# Fitting a nanobody to a surface of rings and charges

A surface that mixes aromatic rings with charged groups poses an awkward problem: a binder must cover the rings without burying a charge that has no partner. Here the surface is formed by strands and loops of a DUF6252 family protein from Salinimicrobium, and the binder is a nanobody. Every structure and binding effect below is a computer prediction, not a measurement.

The target, possibly one domain of the protein: MRKWVYIIFFTCVGLTSCEKENTEELLESEDLLASQEYFRAKINGKDFEVTDPENMRGFVYPDPRSEIMTFDLIGWREEGDDYEELNFKICFYDGPGIYYTGVTTSVSWADYYKNWDTWFNDPLLEDPGQVVVEEQTENFISGTFQFNAYSYEIESFVYVEGEFKVLLEKSVYED

The starting nanobody: DVQLVESGGGLVQPGGSLRLSCAASESIFRGGRMAWYRQGPGEQRELVAVIAYKGKTNYADSVKGRFTISRDNAKNMVYLLMSNLRPEDTAVYYCNRENYGPWGQGTQVTVSS

Co-folded model of the target and the binder:
């Protein structure tokens, strides 16, 4: 389900119908913007591509407990019986730049989930993960990522690398 | 500053039912999968059920067909409906997003005649 920002048409206000034009522009813009989204990766060289725009999401928000600016990024795919998910949480987010995950001094993290198994970007791998935010515009956040991860339960490794361009999920009006 | 609150546990007879609830902070809940875990007496914590953001689910074999995980994204809530409970389901039940700490206090489920 695609999120929409709607401004109701107000014909009763007559000469100041700016809200009507804004509503139509927003609706058209969101359809066009969604068509520009992508989220794709290789996981141990195998393709992971999110084809449904509703299955990729990016959020930039102050953490409600600490107020630390945070960027959450998630992409998932469902194909047949398979479910796969890539997750990132970037703390101390401050716009375009390089962000590391899976270090002992970082609360930022990345993981890969497939069906019942999770691989973590564990600091003990000695290869911190990385999310590079290349651009943040009014509507999009985009960049690349890479990380190594390990599942202690199945004792295996994955290497993940990929790219994203997702709509920024704006806060619902809270006031 | 509580991020996870589990509730709904209790004492039930074999064959009974319970519905567990988990209130999660938005930062834990937003966009991610949620899961229920349990830890029985003297046992390690084990994964019981997982639900993806759009509702796809998976279950441990021991509970498949008896337990149902669900979520309400508008309320940041996750639920576990447990039916046909058995003594071996006795445990403290926790909800979490797997690679995210810390854990809540959990809710005790005791299945005893």
């Amino acid at each position: 389900m695609r999120k929409w920002v709607y401004i109701i048409f107000f014909t009763c206000v007559g000469l100041t119908s700016c809200e009507k034009e804004n509503t139509e522009e927003l609706l058209e813009s969101e359809d066009l913007l969604a068509s520009q989204e992508y989220f794709r990766a290789k996981i141990n060289g195998k393709d992971f591509e999110v084809t449904d725009p509703e299955n990729m999401r990016g959020f930039v928000y102050p953490d409600p407990r600490s107020e630390i600016m945070t960027f959450d990024l998630i992409g998932w795919r469902e194909e047949g019986d398979d479910y796969e998910e890539l997750n990132f949480k970037i703390c101390f987010y401050d716009g375009p730049g390089i962000y590391y995950t899976g270090v002992t001094t970082s609360v930022s993290w990345a993981d890969y989930y497939k069906n019942w198994d999770t691989w973590f970007n564990d600091p003990l791998l000695e290869d911190p993960g990385q999310v590079v935010v290349e651009e943040q515009t009014e509507n999009f956040i985009s960049g690349t990522f890479q990380f190594n991860a390990y599942s202690y339960e199945i004792e295996s490794f994955v290497y993940v690398e990929g790219e994203f361009k997702v709509l920024l999920e704006k806060s619902v009006y809270e006031d | 500053d509580v991020q996870l609150v589990e509730s709904g546990g209790g004492l039930v007879q074999p064959g009974g039912s319970l519905r567990l609830s988990c209130a999660a902070s938005e930062s834990i809940f937003r966009g991610g999968r949620m899961a229920w875990y349990r830890q029985g007496p003297g046992e390690q914590r084990e994964l019981v059920a997982v639900i993806a953001y759009k509702g796809k689910t998976n279950y441990a074999d021991s509970v498949k067909g008896r337990f149902t995980i669900s979520r309400d994204n508008a309320k940041n809530m996750v639920y576990l409906l447990m039916s046909n409970l058995r003594p071996e389901d006795t445990a403290v039940y926790y909800c979490n997003r797997e690679n995210y700490g810390p854990w809540g206090q959990g809710t005790q489920v005791t299945v005893s005649s």

Residues are numbered sequentially along each chain, not by an antibody scheme. All substitutions are in the binder, and each variant is built on and compared with the running best, initially the starting design.

## 1. What do the new charges of G31E+Y53K do?

Predicted affinity falls sharply. Originally, CDR1's G31 grazes target I74 and W76, and CDR2's Y53 lies against W76. The variant has no reliable pose. Charges may suit these nonpolar neighbors poorly, but neither substitution is isolated.

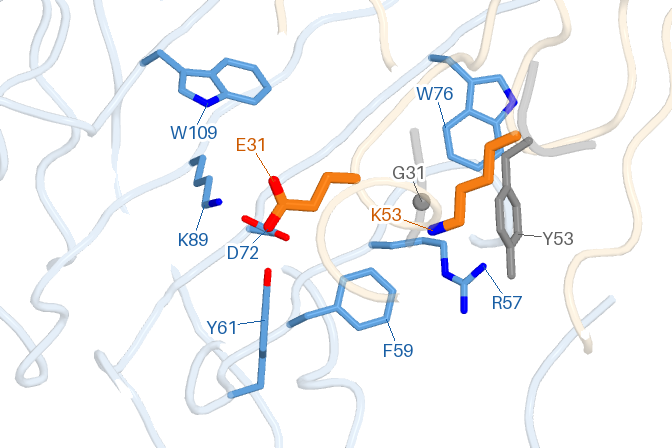
G31E+Y53K laid onto the earlier pose near target R57, D72 and W76, with old side chains gray, new ones orange and target residues blue. Dashes in these pictures mark polar contacts in a single prediction; a bond that most other predictions lack is treated as absent in the text.

## 2. How does G31P fare?

It is expected to hurt. The glycine's light touch on target I74 and W76 gives way to an uncertain pose. Proline restricts the backbone, perhaps to a shape that CDR1 cannot use.

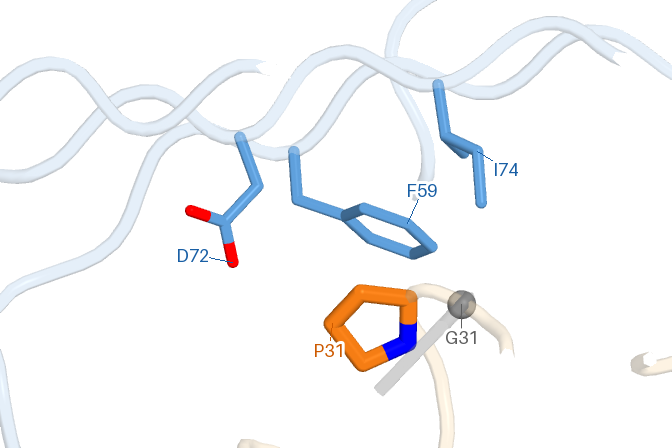
G31P with target F59, D72 and I74.

## 3. Does the extra methyl of S27T matter?

Predicted affinity is essentially unchanged. In CDR1, threonine keeps serine's contact with target Y61 and reaches P64. Elsewhere, binder R97 gains a salt bridge to target D72 while binder E98 loses its hold on target T118, possibly an even trade. S27 stays.

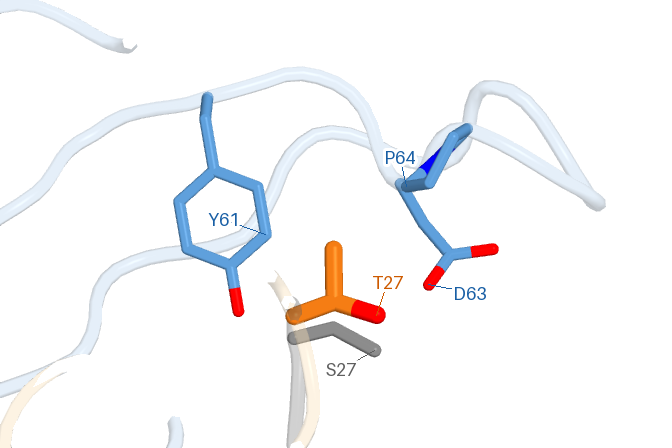
S27T with target Y61, D63 and P64.

## 4. And a methyl added by G32A?

The calculation strongly disfavors it. CDR1's G32 just brushes target I74, and with alanine the binder cannot be placed reliably. The loop may lack room here, or need a backbone conformation that only glycine adopts easily.

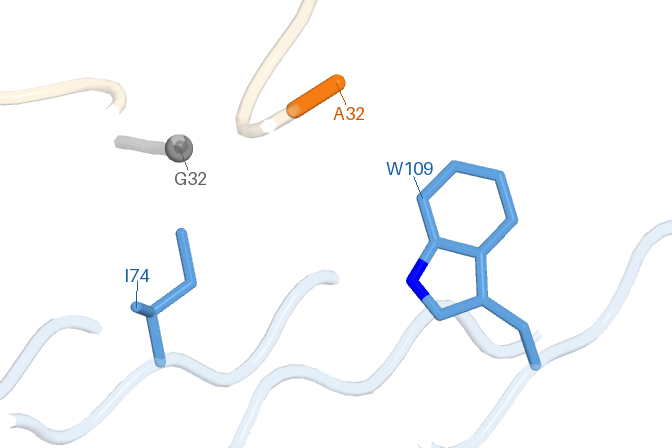
G32A with target I74 and W109.

## 5. What follows from shortening a lysine with K56S?

Predicted affinity decreases. CDR2's K56 skirts target E78, G80, D81, D82 and Y83, while the serine variant finds no dependable pose. Serine may be too small to engage this acidic, ring-edged patch.

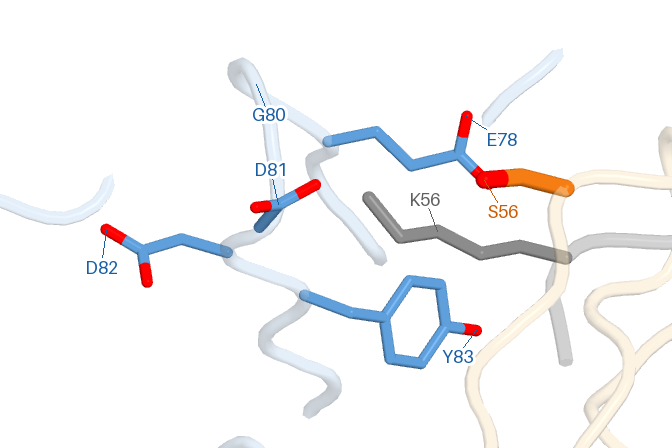
K56S with target E78, G80, D81, D82 and Y83.

## 6. Do the nonpolar side chains of K54M+K56I suit CDR2?

They are expected to hurt badly. Binder K54 hydrogen-bonds to target N55 and rests on W76, while K56 borders the acidic patch. With both replaced, the pose is unresolved, and the loss cannot be assigned to either alone.

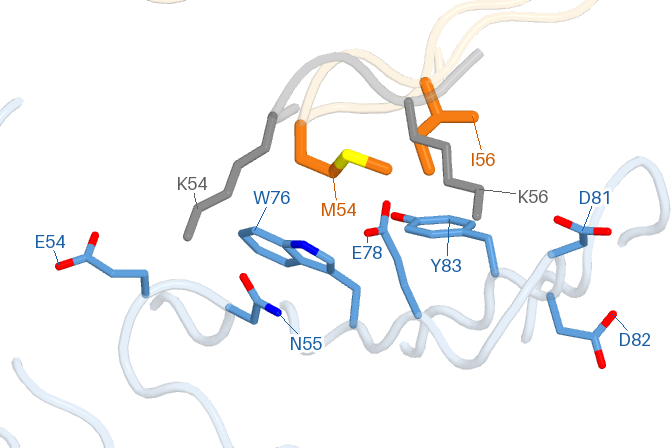
K54M+K56I with target N55, W76, E78, D81, D82 and Y83.

## 7. What if G31R+G32S replaces neighboring glycines?

Predicted affinity falls steeply. Both CDR1 glycines sit lightly against target I74, and no trustworthy pose emerges without them. Given G32A, serine could be enough to explain this, though arginine may contribute.

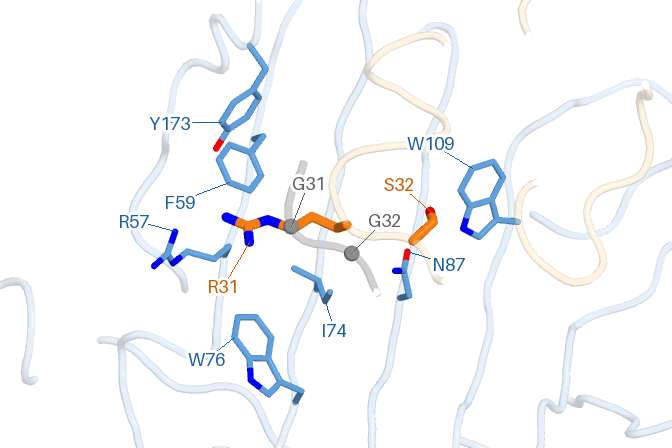
G31R+G32S with target R57, F59, I74, W76 and N87.

## 8. What happens when Y53R+Y100A removes two rings?

The pair is heavily disfavored by the calculation. Binder Y53 meets target W76, and CDR3's Y100 meets target W109. The variant's placement is uncertain. Lost aromatic packing is a plausible cause, but each tyrosine's share is unknown.

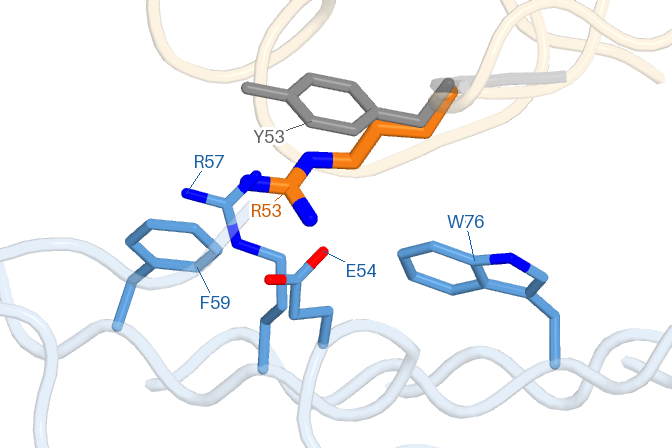
Y53R laid onto the earlier pose near target E54, R57, F59 and W76.

## 9. How do the lysines of S27K+R30K perform?

Predicted affinity decreases greatly. In CDR1, S27 touches target Y61 and R30 lies across target F59 and Y61; the variant settles nowhere convincingly. Lysine keeps arginine's charge but lacks its flat, stackable end. That could matter, as could crowding at position 27.

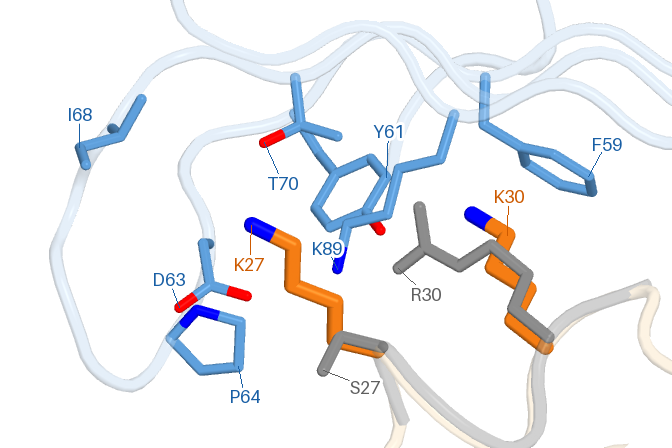
S27K+R30K laid onto the earlier pose near target F59, Y61, D63 and K89.

## 10. Is the similarly sized swap N58L tolerated?

It is expected to hurt. CDR2's N58 rests against target W116, which might seem to invite leucine, yet the pose becomes doubtful. The asparagine's polar amide may be useful here.

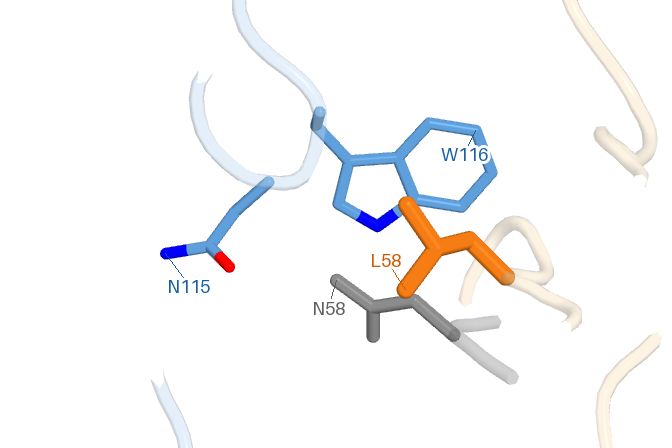
N58L with target N115 and W116.

## 11. What does reversing a charge with K56D do?

Predicted affinity falls a long way, and no clear pose remains. Aspartate at binder position 56 would face target E78, D81 and D82, so repulsion probably explains why it fares worse than serine.

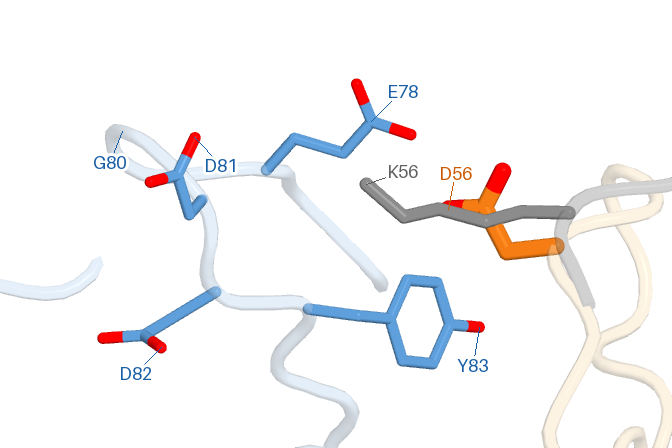
K56D with target E78, G80, D81, D82 and Y83.

## 12. How does CDR2 take K54P+K56H?

Predicted affinity rises greatly, and this variant becomes the running best. P54 gives up the lysine's hydrogen bond to target N55, but keeps W76 and adds Y83. H56 turns a glancing contact with target Y83 into real packing. Elsewhere, binder S27 leaves target Y61.

Since methionine and isoleucine fared badly at these positions, ring shape or a stiffer loop may matter more than simply shedding charge. Credit belongs to the pair.

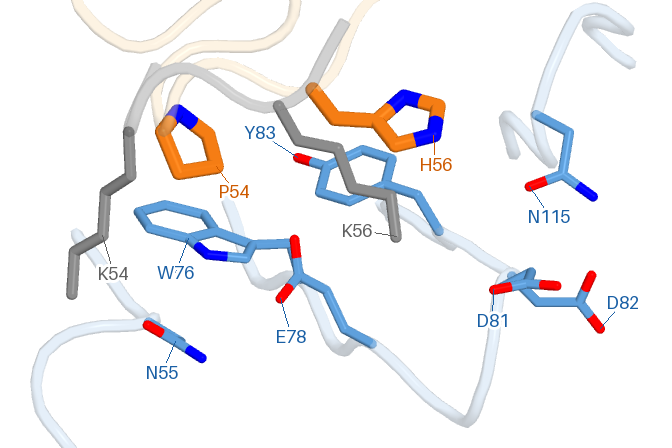
K54P+K56H with target N55, W76, D81, D82 and Y83.

## 13. What does another ring, N58Y, bring?

The calculation disfavors it by a wide margin. In the running best, binder N58 hydrogen-bonds to the backbone of target N115 as well as touching W116. Tyrosine leaves the pose undetermined. Like leucine, it lacks the amide, and its bulk may add to the trouble.

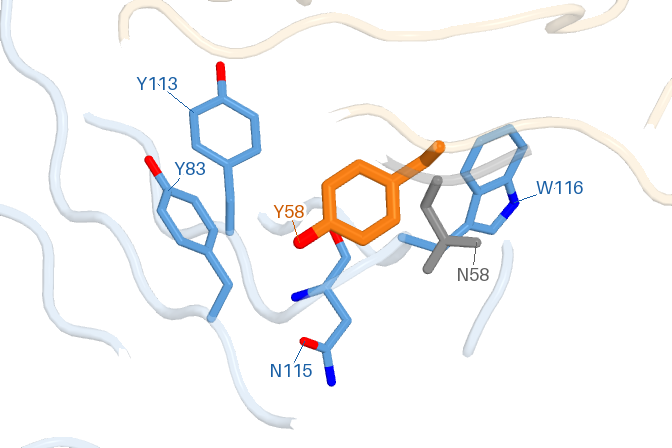
N58Y with target Y83, Y113, N115 and W116.

## 14. Where does G31L lead?

Predicted affinity increases, making this the running best. Glycine only skims target R57, I74 and N87, whereas leucine nestles against R57, D72 and I74 and hydrogen-bonds to N87 through its backbone. Binder S27 gains a hydrogen bond to target D63, although binder Y53 loses target R57 and binder R97 now lies near the like-charged target K89.

Leucine probably fills spare space without proline's backbone restriction or the charge of glutamate and arginine, though those were tried before CDR2 changed.

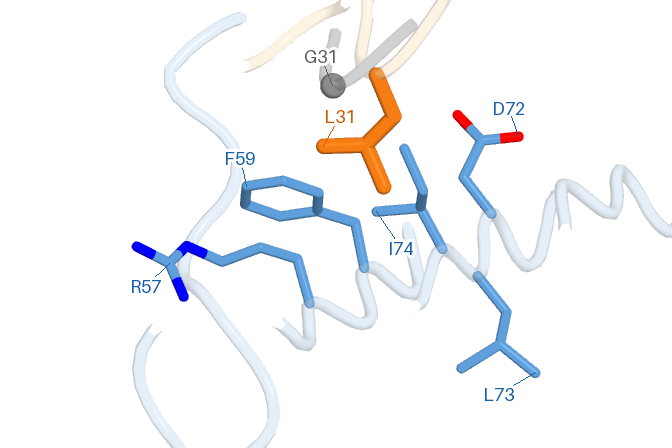
G31L with target R57, F59, D72, L73 and I74.

## 15. What is the effect of Y59W+R97D?

The combination is expected to hurt. CDR2's position 59 hardly reaches target W116 with either ring. CDR3's R97 hydrogen-bonds to target N87 and lies on W109, but aspartate makes no lasting contact, despite the positive target K89 nearby. Other contacts rearrange, with binder L31 losing target R57. The shorter reach at 97 is the likelier cause, though it is not isolated.

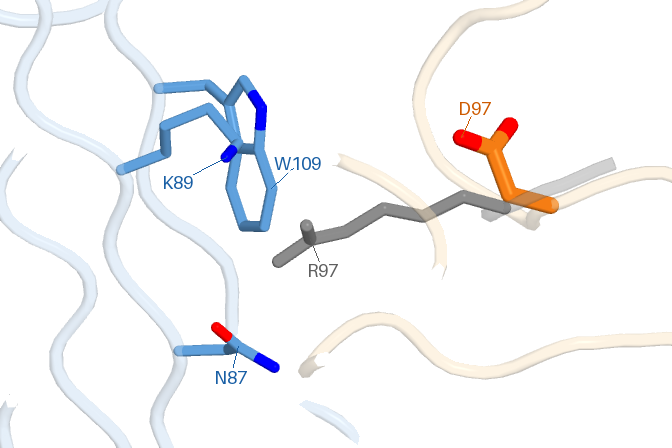
R97D with target N87, K89 and W109.

## 16. Can leucine stand in for arginine in R30L?

Predicted affinity falls. Binder R30 spans target F59, Y61 and Y173, while leucine only grazes Y173. The pose shifts, binder E26 leaves Y173, and binder S27 loses its hydrogen bonds to target D63 and K89. Arginine's long, flat-ended side chain seems to anchor CDR1.

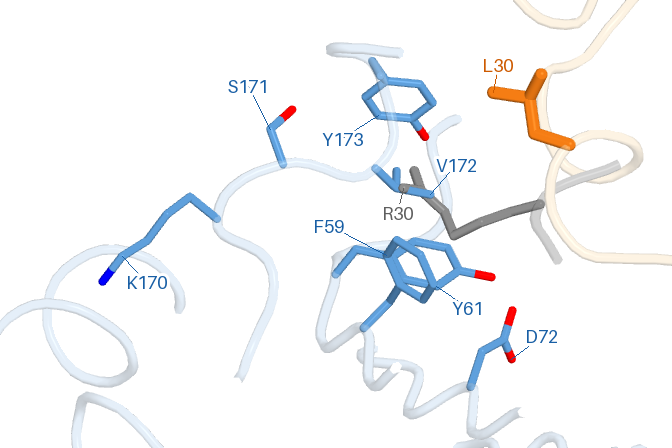
R30L with target F59, Y61 and Y173.

## 17. What does trimming CDR2 with T57A change?

It is expected neither to help nor to hurt. Neither side chain steadily touches the target, and binder E26 loses target Y173 at no evident cost. T57 is retained.

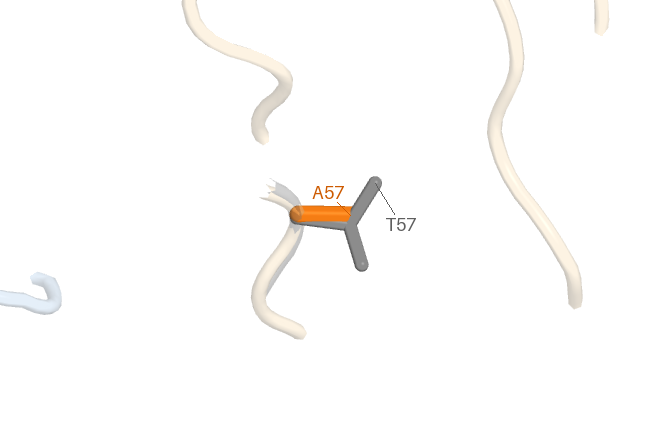
T57A, with no target residue close enough to draw.

## 18. How does histidine serve in R97H?

It is disfavored by the calculation. Histidine keeps the contact with target W109 and avoids the like-charge pairing with K89, but loses the hydrogen bond to N87. Binder S27 also releases target D63. As with aspartate, easing repulsion apparently does not repay the loss of arginine's reach.

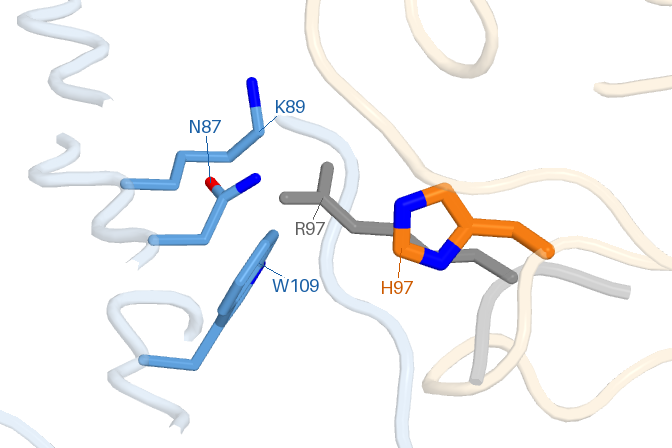
R97H with target N87, K89 and W109.

## What this target wants

The best design is variant 14, carrying G31L+K54P+K56H. Its interface is confidently modelled, and its predicted affinity is far above that of the start.

Final sequence: DVQLVESGGGLVQPGGSLRLSCAASESIFRLGRMAWYRQGPGEQRELVAVIAYPGHTNYADSVKGRFTISRDNAKNMVYLLMSNLRPEDTAVYYCNRENYGPWGQGTQVTVSS

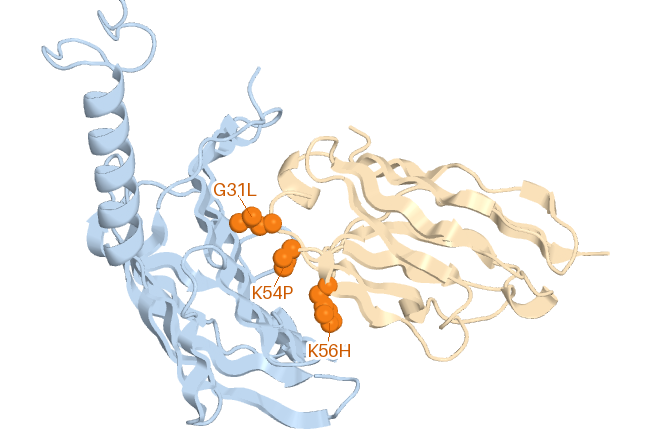
The final complex, with the target pale blue, the binder pale orange and the side chains from G31L+K54P+K56H as orange spheres.

In CDR1, the predictions favor a small hydroxyl residue at 27, arginine at 30 across target F59, Y61 and Y173, leucine at 31 against target I74, and glycine at 32. In CDR2, they favor P54 and H56 together around target W76 and Y83, and asparagine at 58 beside target N115 and W116. In CDR3, they favor arginine at 97, reaching target N87 and W109.

Binder Y53 and Y100 meet the target's tryptophans but were changed only in pairs. Binder R33's salt bridges to target E85 and D111, and the contacts of binder L47, V50 and A60 with target W116, also carry the modelled interface but were never tested.

The predictions argue against proline at binder position 31, enlarging G32, a negative charge at 56, leucine or tyrosine at 58, and shortening the arginines at 30 and 97.